The target is a DUF2795 domain-containing protein from Brevibacterium.

Target sequence: MDPVTRLELVRAISSAFGSTSVSSTQLIEAARTAHARKEVLETLSQVDPDASFRTVRDLWTVFPEMPVDV

Starting antibody Fv (heavy chain HC and light chain LC, each numbered sequentially): VH: QVQLQQSGTELVMPGASVKMSCKASGYTSTAYVMHWVKQRPGQGLEWIGSIFPLNGGTSHNEKFKGKATLTVDESSSTAYMQLSSLTSEDSAVYFCSRDDLLLDDETYWGQGTSVTVSS VL: DIVLTQSPAILSVSPGERVSFSCRASQNVDTNLHWYQQRTNESPRLIIKYASTLLSGIPSRFSGSGSGTDFTLSINSVESEDIADYYCQQDNGFVSTFGGGTKLELK

Backbone model:
């Protein structure tokens, strides 16, 4: 089973980001719409439901050990 | 390391359009944002807009909507900005700046493209 | 939209003096505030990221502080090579905002 990578995560959630902050709920919805594999959805479910993200790079403070790419 | 090489100086007539380029070399991926920044002589930095090639999304400073068009050719790792309906207010140096979304806080800048619109 | 207000517009100092640059954000940006140096005829150069983290190769006389809305860049002993324009920047990765800049010059 391949680990979730930063590249895979960004691909799954890229549609959620734009000119405004996004919630963890919006990240999960974007990943579902992108048909992300269940491991991506499980990873995003670890995020504090009250969290808000101004930039995709904010996710790396939540997942500091996530590998960049396979 | 990424290096950004921008296209050369442009001397143009009012009312014309210009298209400038910003070519990335080194490590490249589609998980980046390319920003474009304007600087008039003796003035500060002004953000024009950005393009996110992974989903093709663009964002613009409201002042530059309709003025600047941002595109990317991923096969050549080259971002483009086209400025339309040029006036003397568009005479400036234009920088590209690349933010890698996969890495913490790596930002790269091109050397700038000077545009002079004849009066 | 986030507005960054830098003050003063011009700092005139003698070599060896301590200087401080102010940047105020119109709303809370936590520590997502960065500082750029731009020497005449050069591209901007990132010197401080996330309010206080000095980039590699930047002299230790530079420091940054602040969070929320009020931010400060300091040079504890100005050298002639520090003559430049300084900008604060906030971004969310897709949208960016610059302050108006502060020009540092020698007396």
């Amino acid at each position: 089973m391949d680990p979730v990578t930063r590249l895979e995560l960004v691909r799954a959630i890229s549609s959620a980001f734009g000119s405004t902050s996004v919630s963890s709920t919006q990240l999960i919805e974007a990943a579902r719409t992108a048909h992300a594999r269940k491991e991506v959805l499980e990873t995003l479910s670890q995020v504090d439901p009250d969290a808000s993200f101004r930039t995709v790079r904010d996710l790396w403070t939540v997942f500091p050990e996530m590998p960049v790419d396979v | 390391q990424v290096q950004l090489q921008q296209s050369g100086t442009e001397l143009v007539m009012p009312g014309a359009s210009v298209k400038m380029s910003c070519k990335a070399s080194g490590y490249t991926s589609t998980a980046y944002v390319m920003h474009w920044v304007k600087q008039r002589p003796g003035q500060g930095l002004e953000w024009i807009g950005s393009i996110f090639p992974l989903n093709g999304g663009t964002s613009h400073n409201e002042k530059f909507k309709g003025k600047a068009t941002l595109t990317v050719d991923e096969s050549s790792s080259t971002a483009y900005m086209q400025l339309s309906s040029l006036t003397s207010e568009d005479s400036a140096v234009y920088f590209c700046s690349r933010d890698d979304l996969l890495l913490d806080d790596e930002t790269y800048w091109g050397q700038g493209t000077s545009v002079t619109v004849s009066s | 939209d986030i507005v960054l207000t830098q003050s003063p517009a011009i700092l005139s100092v003698s070599p060896g003096e301590r200087v401080s640059f102010s940047c105020r954000a119109s709303q809370n940006v936590d520590t997502n505030l960065h500082w750029y140096q731009q020497r005449t005829n050069e591209s901007p150069r990132l010197i401080i990221k996330y309010a206080s983290t000095l980039l590699s190769g930047i002299p230790s006389r530079f420091s940054g502080s602040g969070s929320g809305t009020d931010f400060t860049l300091s040079i504890n002993s100005v050298e002639s090579e520090d003559i430049a324009d300084y900008y604060c920047q906030q971004d969310n990765g897709f949208v960016s905002t610059f302050g108006g800049g502060t020009k540092l010059e020698l007396k």

All structures and binding effects here are model predictions, not experimental measurements.

## Round 1: HC 101

Q: What happens when HC leucine 101, in CDR-H3, is mutated to tyrosine?

A: The predicted effect is negative, so the starting design remains the baseline. Both residues pack against target Val56 and hydrogen-bond through their backbone to target Trp60. The contacts do not explain the decline, though the larger ring may fit less comfortably.

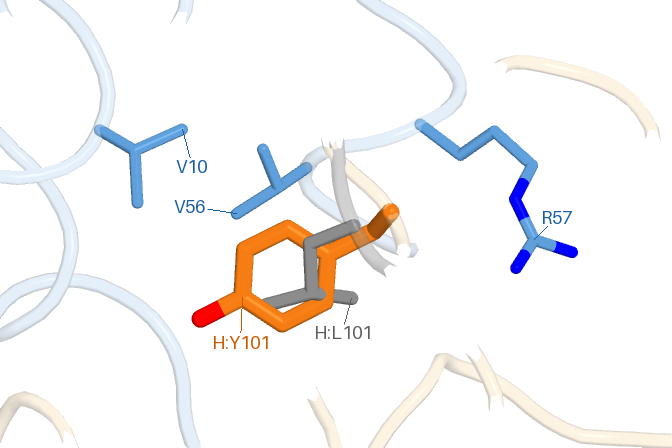
HC leucine 101 to tyrosine near target Val10, Val56 and Arg57, with the old side chain gray, the new one orange and target residues blue. These views use one predicted model apiece and draw its polar contacts as dashes; the discussion ignores those that don't recur across predictions.

## Round 2: HC 59

Q: What does HC serine 59 to tyrosine do in CDR-H2?

A: The modelled interface improves, and this becomes the baseline. Serine makes no lasting contact, whereas tyrosine hydrogen-bonds to the backbone of target Ser14 and rests against target Gly18. Its reach probably helps, since glycine leaves room for a ring to approach. The LC also gains contacts with target Phe17 and Thr20.

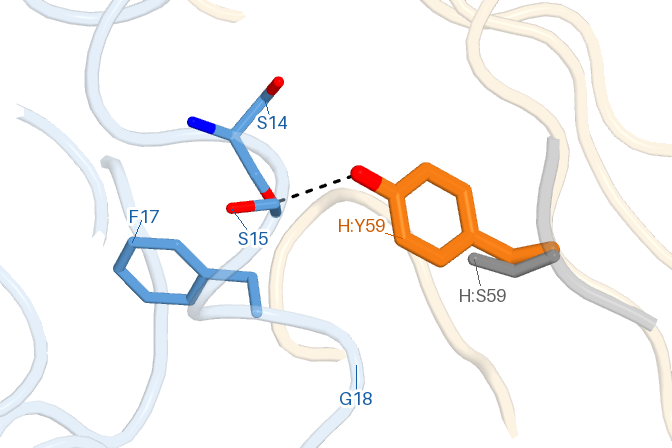
HC serine 59 to tyrosine near target Ser14, Phe17 and Gly18, with the old binder overlaid on the new pose.

## Round 3: LC 94

Q: How does the design respond to LC phenylalanine 94 to serine, in CDR-L3?

A: The predicted effect is about neutral, and the baseline stays. The ring's packing against target Ser14, Phe17 and Val56 disappears, and the binder shifts. HC Asn55 and HC Tyr59 lose hydrogen bonds to target Ser14, while LC Asp30 reaches target Thr20 and Ser21, and LC Tyr50 meets target Arg54. These gains may offset the losses.

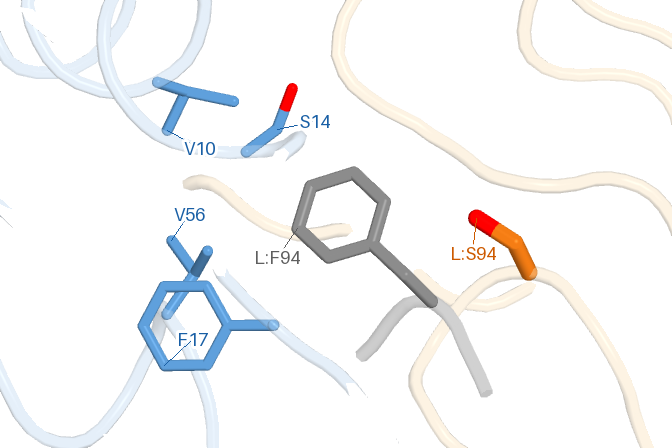
LC phenylalanine 94 to serine near target Ser14, Phe17 and Val56.

## Round 4: HC 102

Q: What follows from HC leucine 102 to isoleucine, in CDR-H3?

A: The effect is predicted to be positive, and the mutation is kept. Isoleucine still packs against target Arg6, Leu7 and Val68, but loses the contact with target Val10 and the backbone hydrogen bond to Arg6. Those losses cannot explain a gain. Branching closer to the backbone may suit this largely nonpolar patch.

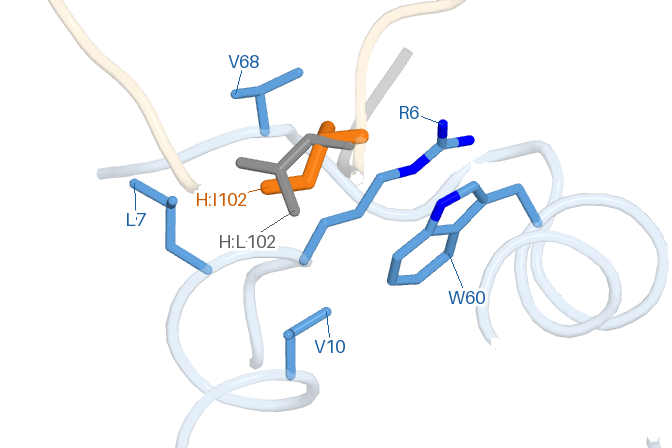
HC leucine 102 to isoleucine near target Arg6, Leu7, Val10 and Val68.

## Round 5: HC 103

Q: How does HC leucine 103 to phenylalanine, also in CDR-H3, fare?

A: The modelled interface deteriorates sharply, so the baseline stands. Phenylalanine packs against target Val68, which leucine only grazes. However, HC Ile102 loses target Leu7, HC Tyr59 loses its hydrogen bond to target Ser14, and LC Ile2 leaves target Thr20. Accommodating the ring seems to disturb the wider fit.

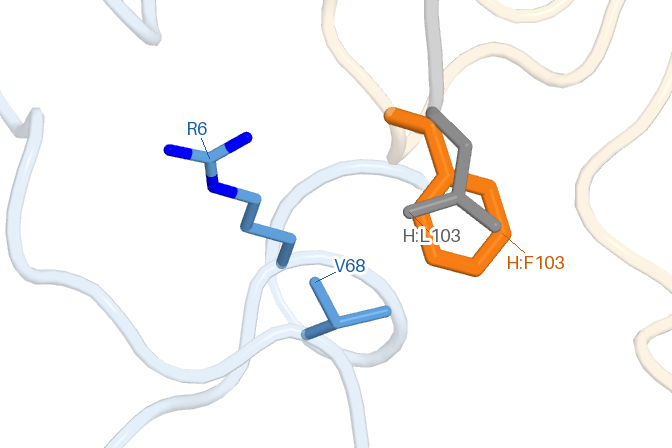
HC leucine 103 to phenylalanine near target Arg6 and Val68.

## Round 6: HC 101 and LC 92

Q: What if HC leucine 101 to phenylalanine is paired with LC asparagine 92 to aspartate, in CDR-L3?

A: The predicted effect is strongly negative, and neither is kept. HC Phe101 retains leucine's contacts. LC Asn92 hydrogen-bonds to the backbone of target Phe17, Ser19 and Val56, but aspartate only brushes the area, and the binder shifts. Aspartate's side chain cannot donate hydrogen bonds as an amide does, which may matter, though the ring could also contribute.

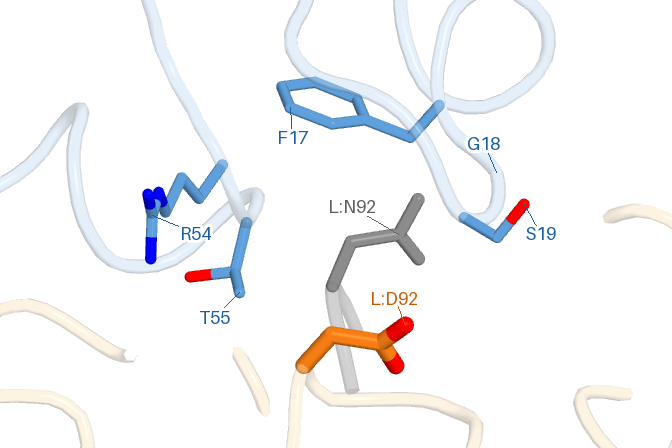
LC asparagine 92 to aspartate near target Phe17, Ser19 and Arg54.

## Round 7: HC 52 and LC 32

Q: What comes of HC phenylalanine 52 to tyrosine, in CDR-H2, with LC asparagine 32 to lysine, in CDR-L1?

A: The modelled interface deteriorates markedly, leaving the baseline in place. HC Phe52 packs against target Val10 and Ser14, which tyrosine scarcely reaches. LC Lys32 trades packing on target Thr55 for packing on target Arg54 and a salt bridge to target Asp58. That charge pair does not rescue the design, and either mutation could be responsible.

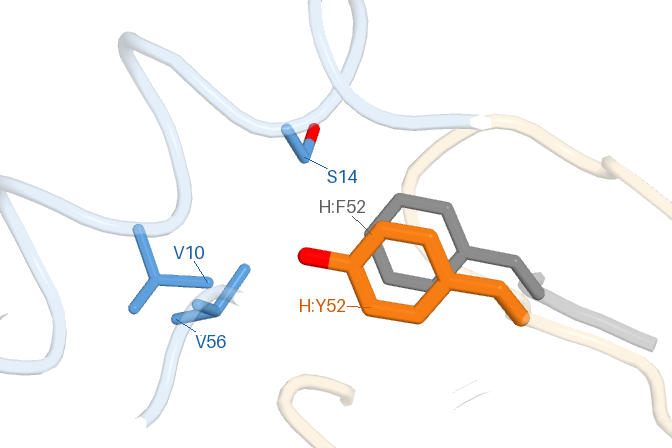
HC phenylalanine 52 to tyrosine near target Val10 and Ser14, with the old binder overlaid on the new pose.

## Round 8: HC 103 and LC 92

Q: How do HC leucine 103 to isoleucine and LC asparagine 92 to leucine work together?

A: The modelled interface improves, and both enter the baseline. HC Ile103 packs against target Val68 and makes a backbone hydrogen bond to target Arg57. LC Leu92 gives up asparagine's hydrogen bonds to lie against target Thr20, Ser21 and Arg54, while HC Asp104 gains a salt bridge to target Arg6. Nonpolar packing can apparently replace polar contacts here, although neither mutation can be credited alone.

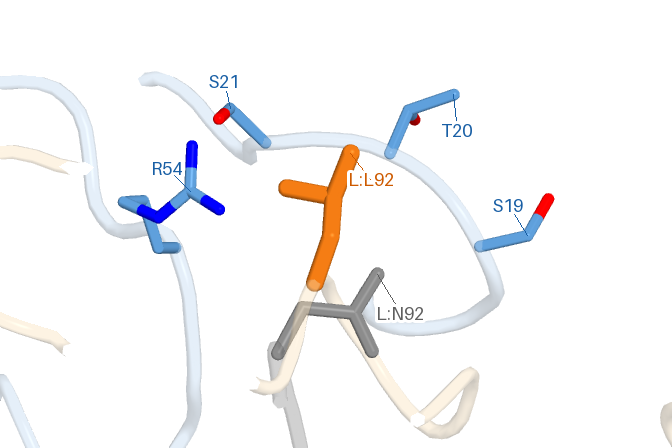
LC asparagine 92 to leucine near target Thr20, Ser21 and Arg54, with the old binder overlaid on the new pose.

## Round 9: HC 52 and HC 102

Q: What is the result of HC phenylalanine 52 to tyrosine with HC isoleucine 102 to valine?

A: A large negative effect is predicted, and the baseline holds. HC Tyr52 loses the packing on target Ser14. The shorter HC Val102 keeps target Arg6, Val10 and Val68, but exchanges target Leu7 for Trp60. The HC Asp104 salt bridge and some LC contacts with target Arg54 also vanish. Valine's own share is uncertain.

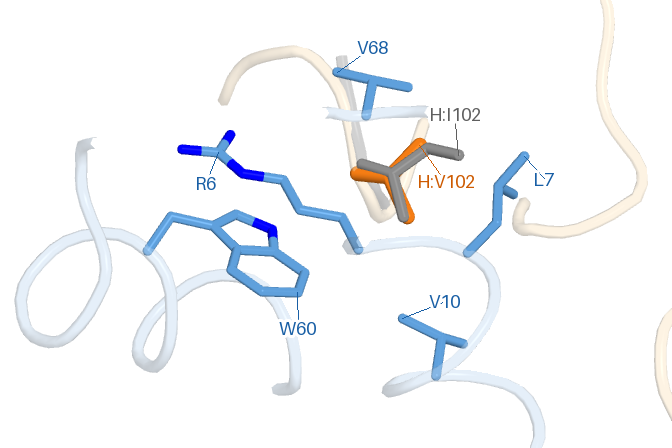
HC isoleucine 102 to valine near target Arg6, Leu7, Val10 and Trp60.

## Round 10: HC 52 and HC 54

Q: What about HC phenylalanine 52 to tyrosine with HC leucine 54 to methionine, both in CDR-H2?

A: The modelled interface deteriorates substantially, and both are dropped. Flexible methionine packs against target Val10 and Arg11, which leucine only skims. HC Tyr52 again leaves target Ser14, and LC Val29, Gln90 and Asp91 lose contacts with target Arg54. The recurring pattern suggests that the added hydroxyl is poorly accommodated, though it is never tested alone.

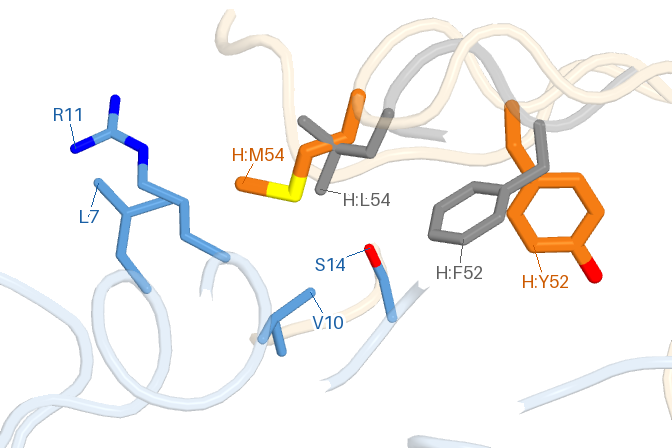
HC leucine 54 to methionine and HC phenylalanine 52 to tyrosine near target Val10, Arg11 and Ser14.

## Round 11: HC 99 and LC 28

Q: What do HC aspartate 99 to phenylalanine, in CDR-H3, and LC asparagine 28 to aspartate, in CDR-L1, do?

A: Their predicted effect is negative, so the baseline is unchanged. Both replace glancing contacts: HC Phe99 packs against target Arg57, and LC Asp28 makes a backbone hydrogen bond to target Arg54. Yet LC Val29 and Gln90 lose Arg54, and HC Asn55 loses its hydrogen bond to target Ser14. Removing a negative charge near Arg57 may also carry a cost.

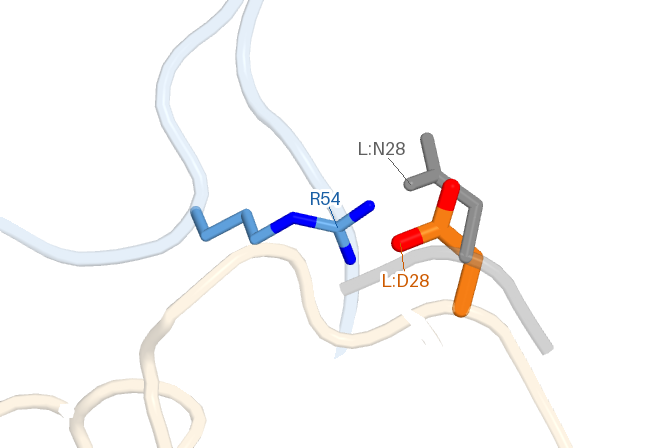
LC asparagine 28 to aspartate near target Arg54.

## Round 12: HC 30 and LC 30

Q: What happens with HC threonine 30 to proline, in CDR-H1, and LC aspartate 30 to glutamine, in CDR-L1?

A: The predicted effect is positive, and the pair joins the baseline. HC Thr30 only grazes target Arg11, whereas proline packs against nonpolar target Leu7. The longer LC Gln30 lies against target Arg54, which aspartate hardly reaches. HC Asp99, Asp104 and Glu106 gain contacts with target Arg57, as polar bonds to target Arg6 are lost. This rearrangement may help, but the mutations' contributions cannot be separated.

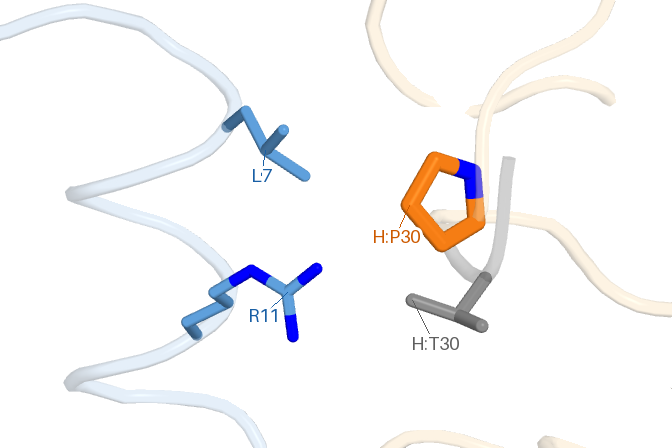
HC threonine 30 to proline near target Leu7 and Arg11.

## Round 13: HC 102

Q: How does HC isoleucine 102 to tryptophan affect the complex?

A: The modelled interface deteriorates severely, and isoleucine stays. It sits against target Arg6, Leu7 and Val68, whereas with tryptophan the binder cannot be placed reliably. No new contacts can be read, but the double ring is plausibly too bulky.

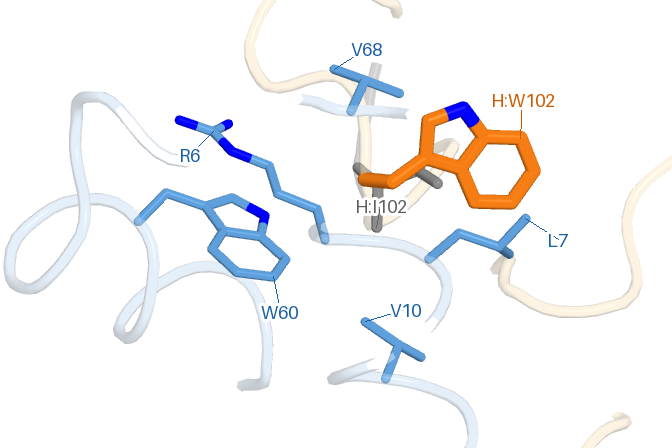
HC isoleucine 102 to tryptophan near target Arg6, Leu7 and Val68.

## Round 14: HC 55 and LC 28

Q: What follows from HC asparagine 55 to threonine, in CDR-H2, with LC asparagine 28 to isoleucine?

A: The effect is predicted to be negative, and neither is carried forward. HC Asn55 hydrogen-bonds to the backbone of target Ser14 and Phe17, while threonine merely brushes Ser14, probably lacking the amide's reach. LC Ile28 loses a faint contact with target Arg54. The salt bridge from HC Asp104 to target Arg57 also breaks, so the cost may be spread widely.

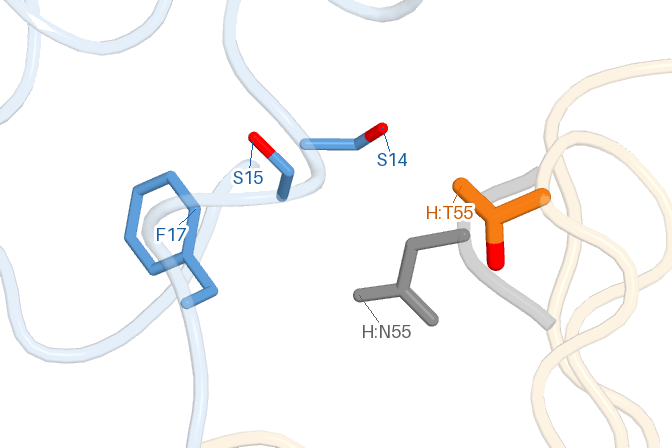
HC asparagine 55 to threonine near target Ser14 and Phe17.

## Round 15: HC 99 and LC 94

Q: How do HC aspartate 99 to tryptophan and LC phenylalanine 94 to tryptophan fare?

A: The predicted effect is strongly negative, and the baseline is retained. HC Trp99 still packs against target Arg57 but cannot form aspartate's salt bridge, and HC Asp100 and Asp104 lose backbone hydrogen bonds to that arginine. LC Trp94 keeps target Phe17 and Val56 and reaches target Ser14, but loses target Gly18. Lost charge pairing and added bulk are both plausible causes.

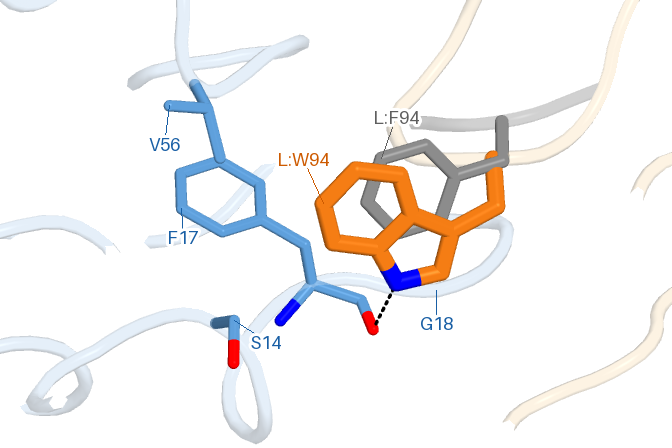
LC phenylalanine 94 to tryptophan near target Ser14, Phe17, Gly18 and Val56.

## What the predictions favor

The best design is the baseline from round 12, carrying HC Pro30, Tyr59, Ile102 and Ile103 with LC Gln30 and Leu92. Its modelled interface is greatly improved over the start and is predicted with confidence.

Final sequence: VH: QVQLQQSGTELVMPGASVKMSCKASGYTSPAYVMHWVKQRPGQGLEWIGSIFPLNGGTYHNEKFKGKATLTVDESSSTAYMQLSSLTSEDSAVYFCSRDDLIIDDETYWGQGTSVTVSS VL: DIVLTQSPAILSVSPGERVSFSCRASQNVQTNLHWYQQRTNESPRLIIKYASTLLSGIPSRFSGSGSGTDFTLSINSVESEDIADYYCQQDLGFVSTFGGGTKLELK

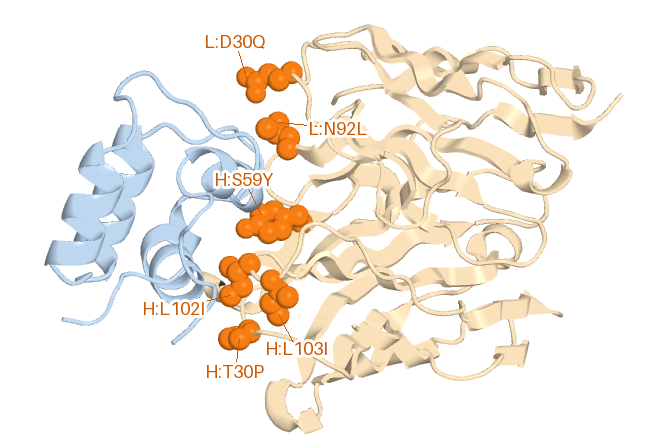
The final complex, with the target pale blue, the binder pale orange and side chains that differ from the start shown as orange spheres.

The predictions favor medium-sized aliphatic residues in CDR-H3: HC Leu101 against target Val56, and HC Ile102 against target Arg6, Leu7 and Val68. Acidic HC Asp99 and Asp104 pair with target Arg57.

Around target Ser14 to Gly18, they favor HC Phe52 for packing, the HC Asn55 amide for hydrogen bonds to the backbone, and the long reach of HC Tyr59. LC Phe94 also packs here, although serine does about as well. Target Arg54 is met by packing from LC Gln30 and Leu92 and a hydrogen bond from LC Gln90, while HC Pro30 covers target Leu7. The evidence for both position 30 mutations, LC Leu92 and HC Ile103 comes only from pairs.

The clearest thing to avoid is aromatic bulk at HC 101 to 103. Paired mutations also caution against tyrosine at HC 52, rings at HC 99, threonine at HC 55 and aspartate at LC 92. A new local contact is not enough when the modelled fit suffers elsewhere.